Client: The target is the DNA mismatch repair protein MutT from Actinomycetota, possibly one domain of it: MTPAARRLGAPRAVRVCAGVGGRPLEVEGSEISAVRESWLVEDSWWSEQPLRRRYWELVTIEGGDLVVFRDLVGGGWFRHR

The starting minibinder is: HRSAREILRETMRAARKYPNAPQVIIPISKKESEEFKRFFKEEPIEREELRKVLEKENFKIVLIESEKSKSHYVLFRKIMKNQ

Structure prediction before any mutation:
């Protein structure tokens, strides 16, 4: 990814293994030890291009923090930060 | 509980009162959130008028539901249009 692409703010697709209720268990090989918070975001639900995402603030077993979301329209997982 | 129109009026009043604020956040109930979603989906004329106002003022509307607190919010966020 180039620096310019990062500055445009496009979320990066990531591989997530999820468990019961869609809770992330592993993100790109890193095991998740805790979920700090999750929240649903909806935008443009009245339009032909709705946005519906579930965000997850996670802690890895190494103690690192990350935020991912699942795009509930298309089904993919993305890293927000 | 408030109707969708009442929530919109409250939000616009706050935005006018604090024009330099980057966003306005209005706490709402679950029932109000469901009514707000229904209003935008089922009221096309009022939705179009609101859309024009939001675009003129560079705001977007986002609904948020926190899983931990079970709280709901309507967020009106100012969009920066820079060249």
């Amino acid at each position: 990814m180039t620096p310019a692409a990062r500055r445009l703010g496009a979320p990066r697709a990531v591989r997530v293994c999820a468990g019961v209720g869609g809770r992330p268990l592993e993100v790109e090989g890193s095991e998740i030890s805790a979920v700090r918070e999750s929240w649903l975001v909806e935008d443009s639900w009245w339009s032909e291009q709705p946005l519906r995402r579930r965000y997850w603030e996670l802690v890895t077993i190494e103690g690192g923090d990350l935020v991912v979301f699942r795009d509930l329209v298309g089904g993919g997982w993305f890293r927000h930060r | 509980h408030r109707s969708a129109r009442e929530i919109l009026r409250e939000t616009m009043r706050a935005a006018r009162k604090y024009p330099n604020a980057p966003q306005v956040i209005i706490p709402i109930s679950k029932k109000e959130s469901e009514e707000f979603k229904r209003f935008f989906k089922e009221e096309p004329i009022e939705r179009e008028e609101l859309r024009k106002v939001l675009e003129k003022e560079n705001f977007k509307i986002v609904l948020i539901e926190s899983e931990k607190s079970k709280s709901h919010y309507v967020l009106f966020r100012k969009i920066m249009k820079n060249q």

Consultant: All the structures and binding effects discussed here are predicted rather than measured.

Client: What does V62→M do to the binder?

Consultant: V62, on strand 2, only grazes the target's V41, E42 and D43. Predicted affinity increases, making this mutant the best design so far. Methionine lies against V41 and D43, probably because it reaches farther. Elsewhere, binder I64 gains contact with target W39, while binder K68 stops resting against target E37.

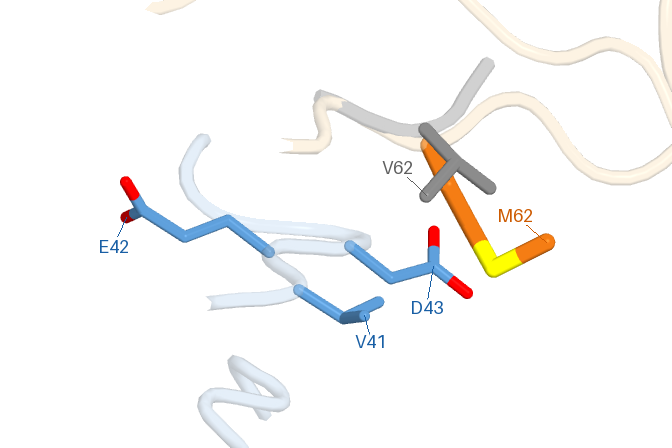
V62→M beside target V41, E42 and D43, with the old side chain gray, the new one orange and target residues blue. These views use one predicted model apiece and draw its polar contacts as dashes; the description keeps to bonds found in a majority of the models.

Client: What about F40→M on top of that?

Consultant: F40, in helix 2, sits against the target's loop tryptophans, W45 and W46. The mutation is expected to help and is carried forward. Methionine touches the same pair, and binder K60 loses its packing against target D43, so the contacts don't explain the gain.

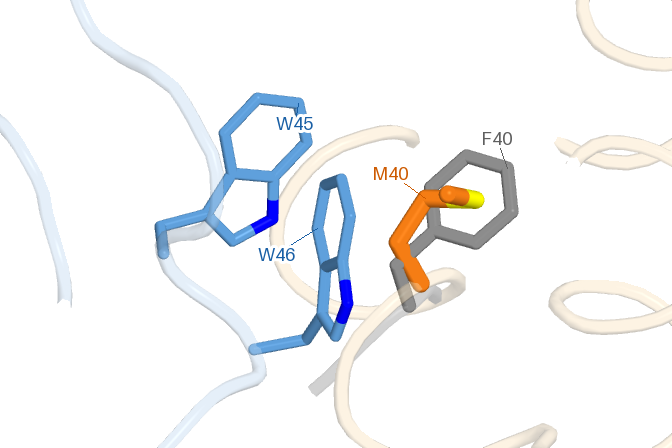
F40→M next to target W45 and W46.

Client: How does R51→L fare?

Consultant: R51, in helix 3, has no consistent contact with the target. By the model, this mutant is more likely to bind, and it becomes the best design so far. Both L51 and binder I61 now meet target W46, and K60 regains its packing against target D43. Leucine plausibly completes a nonpolar patch around the tryptophan ring.

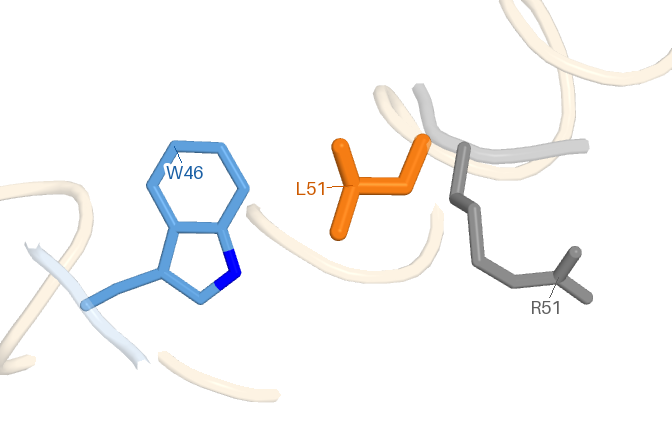
R51→L with target W46.

Client: And E67→S?

Consultant: E67, in a binder loop, lies against target S38 and hydrogen-bonds to it and to target E37. Predicted affinity is about the same, so glutamate stays. Serine keeps the backbone pairing with S38 and makes further hydrogen bonds to S38 and target R54, which may offset the lost bond to E37.

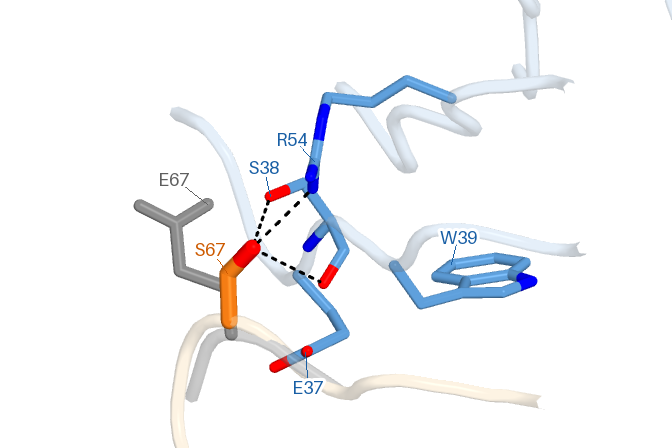
E67→S among target E37, S38, W39 and R54.

Client: What happens with K41→F?

Consultant: K41, in helix 2, leans on target W45 and W46. The mutation is expected to hurt and is dropped. Phenylalanine still touches both rings, while binder M62 gains contact with target D43 and I64 loses contact with target V41. The rigid ring may shift how the binder sits.

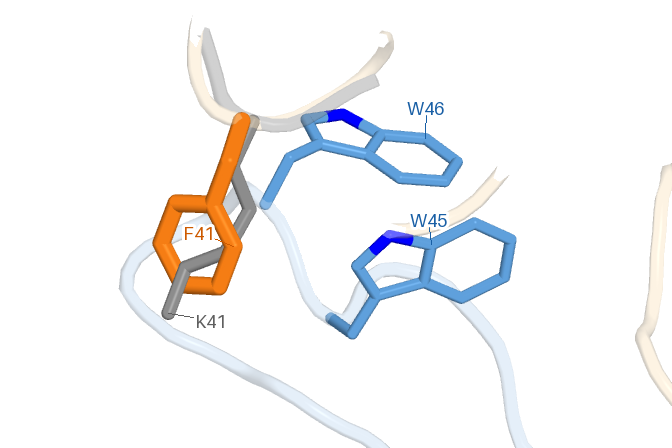
K41→F beside target W45 and W46.

Client: What about F76→L?

Consultant: F76, on the binder's strand 3, makes no lasting target contact. Predicted affinity increases, and this is now the best design so far. Leucine makes none either, though M62 gains packing against target D43 as K60 loses it. The effect is presumably indirect, perhaps through the binder's internal packing.

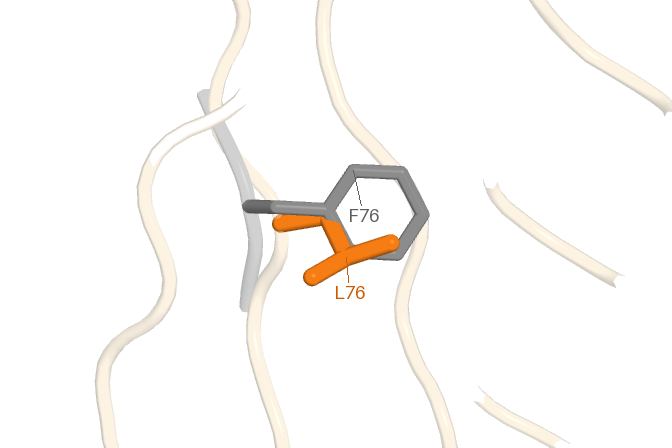
F76→L, with no target residue near enough to draw.

Client: How about E67→P?

Consultant: E67 bonds through its backbone to target E37 and S38, and here forms a salt bridge with target R54. The model makes this mutant less likely to bind, so it is set aside. Proline only skims target S38, W39 and R54, and binder K68 loses its backbone bond to E37. Unlike glutamate and serine, proline lacks a backbone NH, which likely disrupts the pairing.

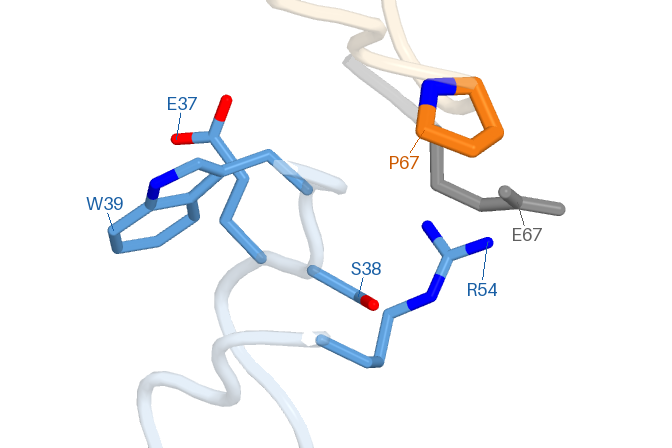
E67→P among target E37, S38, W39 and R54.

Client: What does M40→V do?

Consultant: M40 rests on target W45 and W46. Predicted affinity hardly moves, and methionine stays. Valine reaches both rings too, although binder K41 loses contact with W45. A smaller nonpolar side chain seems sufficient.

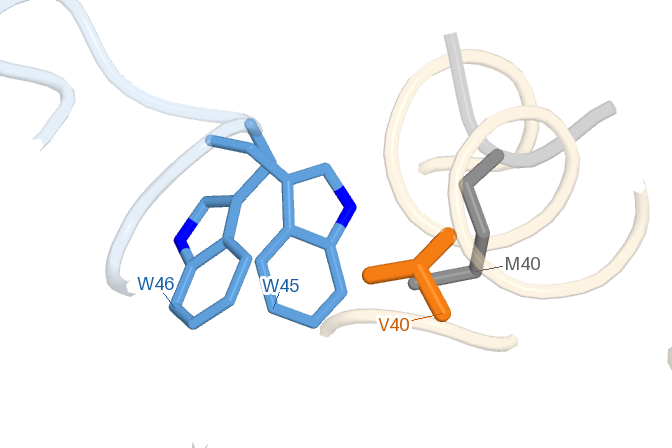
M40→V next to target W45 and W46.

Client: And M40→F, restoring the starting residue?

Consultant: Compared with methionine against those same tryptophans, it is expected to make little difference and is not kept. Phenylalanine touches both, K41 again loses W45, and K68 gains a hydrogen bond to the backbone of target R36. Methionine's earlier advantage may depend on context, since binder positions 51 and 76 now differ.

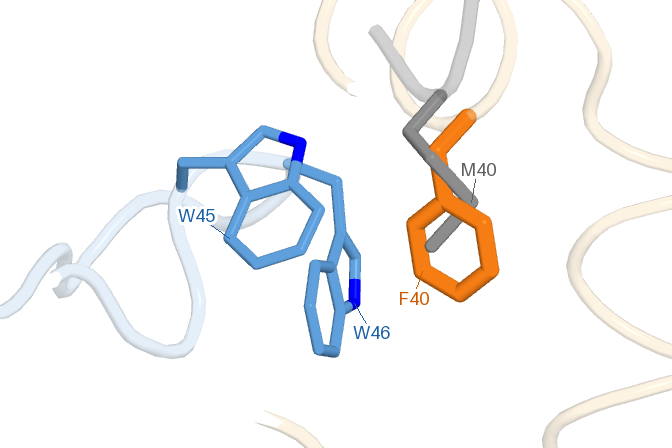
M40→F next to target W45 and W46.

Client: What comes of S66→R?

Consultant: S66, on strand 2, hydrogen-bonds to target E37. The mutant is about as likely to bind, by the model, so serine remains. Arginine lies against target W39 instead, and K68 bonds to the backbone of target R36, apparently an even trade.

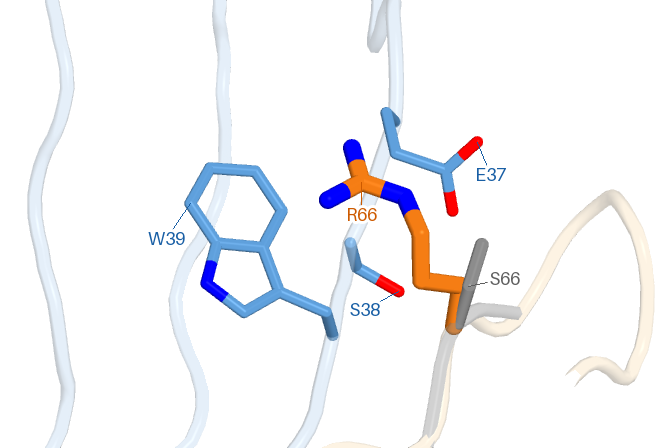
S66→R near target E37, S38 and W39.

Client: And K60→T?

Consultant: K60, also on strand 2, forms a salt bridge with target D43. Predicted affinity is essentially unchanged, and lysine is retained. Threonine has no stable target contact, suggesting that the bridge adds little, as is common for charge pairs exposed to water.

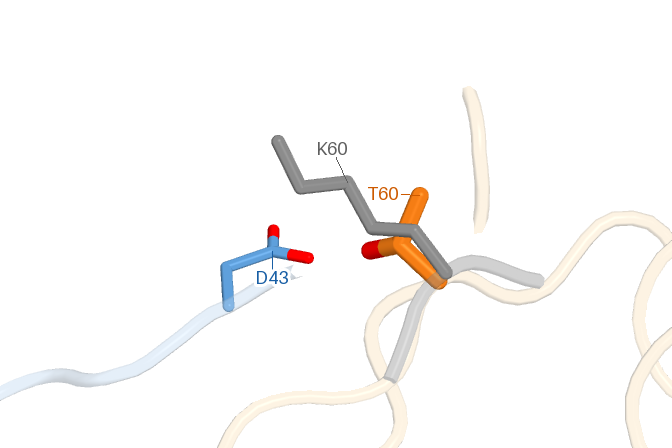
K60→T with target D43.

Client: How does R47→Y fare?

Consultant: R47, in helix 3, lies against target W46. Predicted affinity decreases, so arginine stays. Tyrosine touches W46 as well, and the contacts alone don't account for the drop.

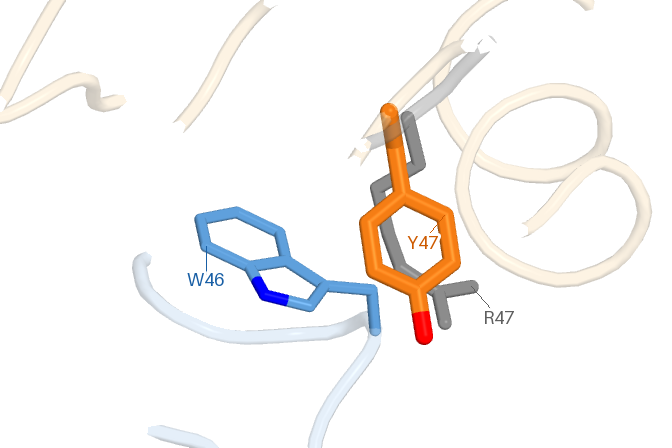
R47→Y beside target W46.

Client: What about R47→F?

Consultant: This replaces the same arginine against target W46. It is expected to hurt and is discarded, although phenylalanine keeps the contact. Both aromatics remove a positive charge, so a lost cation–π attraction to the tryptophan could explain both results.

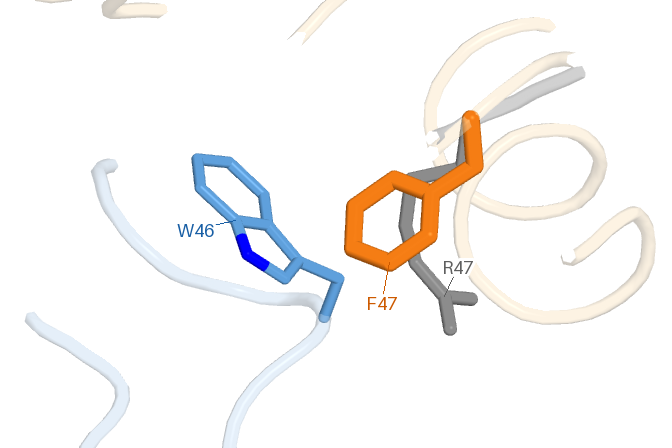
R47→F beside target W46.

Client: What happens with I61→K?

Consultant: I61, on strand 2, touches target W46. By the model, the mutant is far less likely to bind, and it is rejected. No reliable bound arrangement emerges, so there are no new contacts to describe. A charge may be costly in this nonpolar spot.

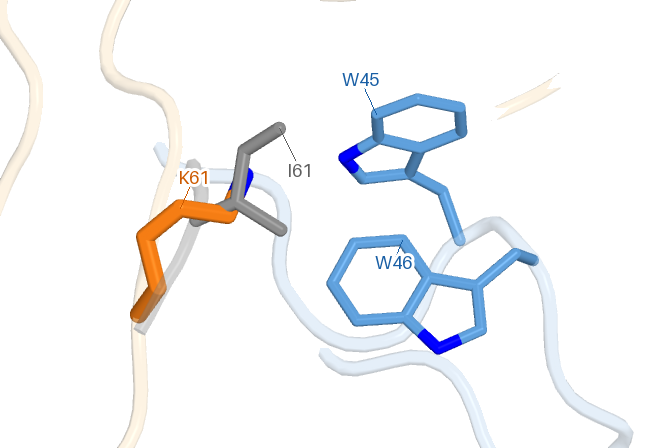
I61→K with target W45 and W46.

Client: And L51→Y?

Consultant: L51 sits against target W46. Predicted affinity decreases, and leucine is kept. Tyrosine still meets W46, but binder I61 no longer does, suggesting that the larger ring crowds it away.

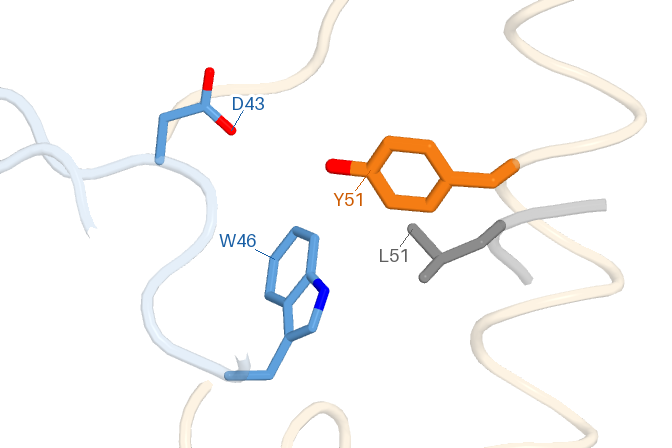
L51→Y near target D43 and W46.

Client: What does K41→N do?

Consultant: K41 contacts target W45 and W46. The mutation is expected neither to help nor to hurt appreciably, so lysine stays. Asparagine only brushes the rings. Close contact here seems dispensable, and phenylalanine's cost may come from its bulk.

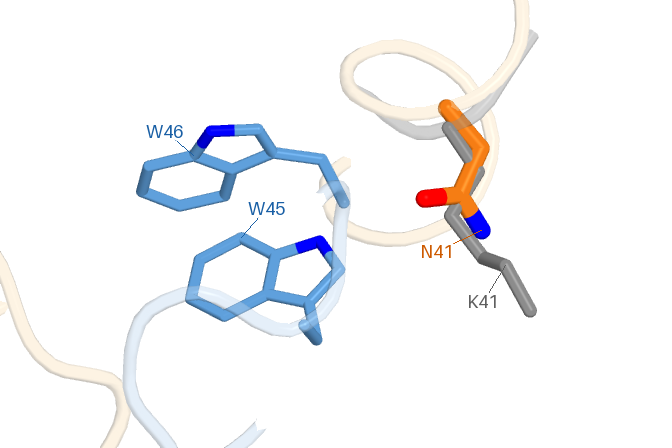
K41→N beside target W45 and W46.

Client: How about I61→Y?

Consultant: In the best design so far, I61 rests against target W46. Predicted affinity decreases sharply, and isoleucine stays. Tyrosine loses W46 and merely grazes target D43, while K41 parts from target W45 and I64 from target V41. Together with the lysine result, this suggests a site suited to a compact, nonpolar side chain.

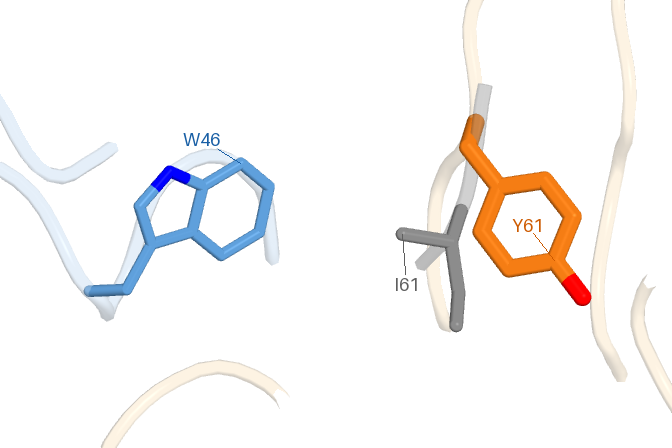
I61→Y with target W46.

Client: Which design comes out best overall?

Consultant: The one carrying V62→M + F40→M + R51→L + F76→L. By the model it is far more likely to bind than the start, and its interface is confidently predicted. Its sequence is: HRSAREILRETMRAARKYPNAPQVIIPISKKESEEFKRFMKEEPIEREELLKVLEKENFKIMLIESEKSKSHYVLLRKIMKNQ

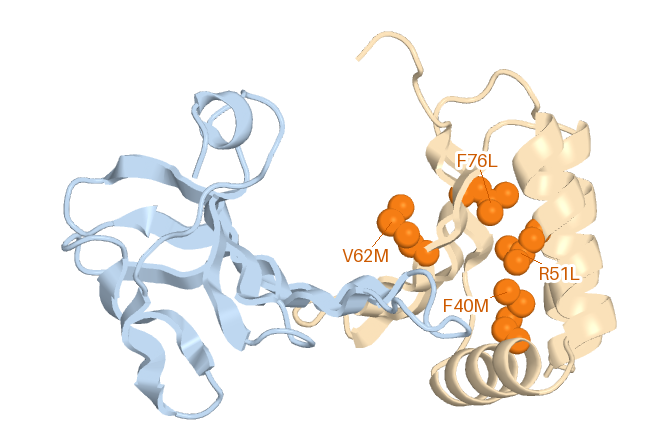
The whole final complex, with the target pale blue, the binder pale orange and side chains that differ from the start as orange spheres.

Client: So what does this target want from a binder?

Consultant: The predictions favor a snug cradle for target W45 and W46. Binder F36, K37 and L63 meet W45, while R47, L51 and I61 meet W46, and M40 and K41 touch both. Among the residues compared, position 61 strongly prefers isoleucine, 51 prefers leucine and 47 prefers positively charged arginine, whereas 40 accepts several nonpolar shapes.

They also favor backbone pairing of binder L63, E65 and E67 with target E42, L40 and S38, a longer nonpolar side chain at 62 to reach target V41 and D43, and leucine over phenylalanine at 76, away from the interface. Binder positions 41, 60, 66 and 67 each tolerate another polar residue. The predictions argue against proline at 67, lysine at 61, and aromatic rings at 41, 47, 51 or 61, even with the target's tryptophans close by.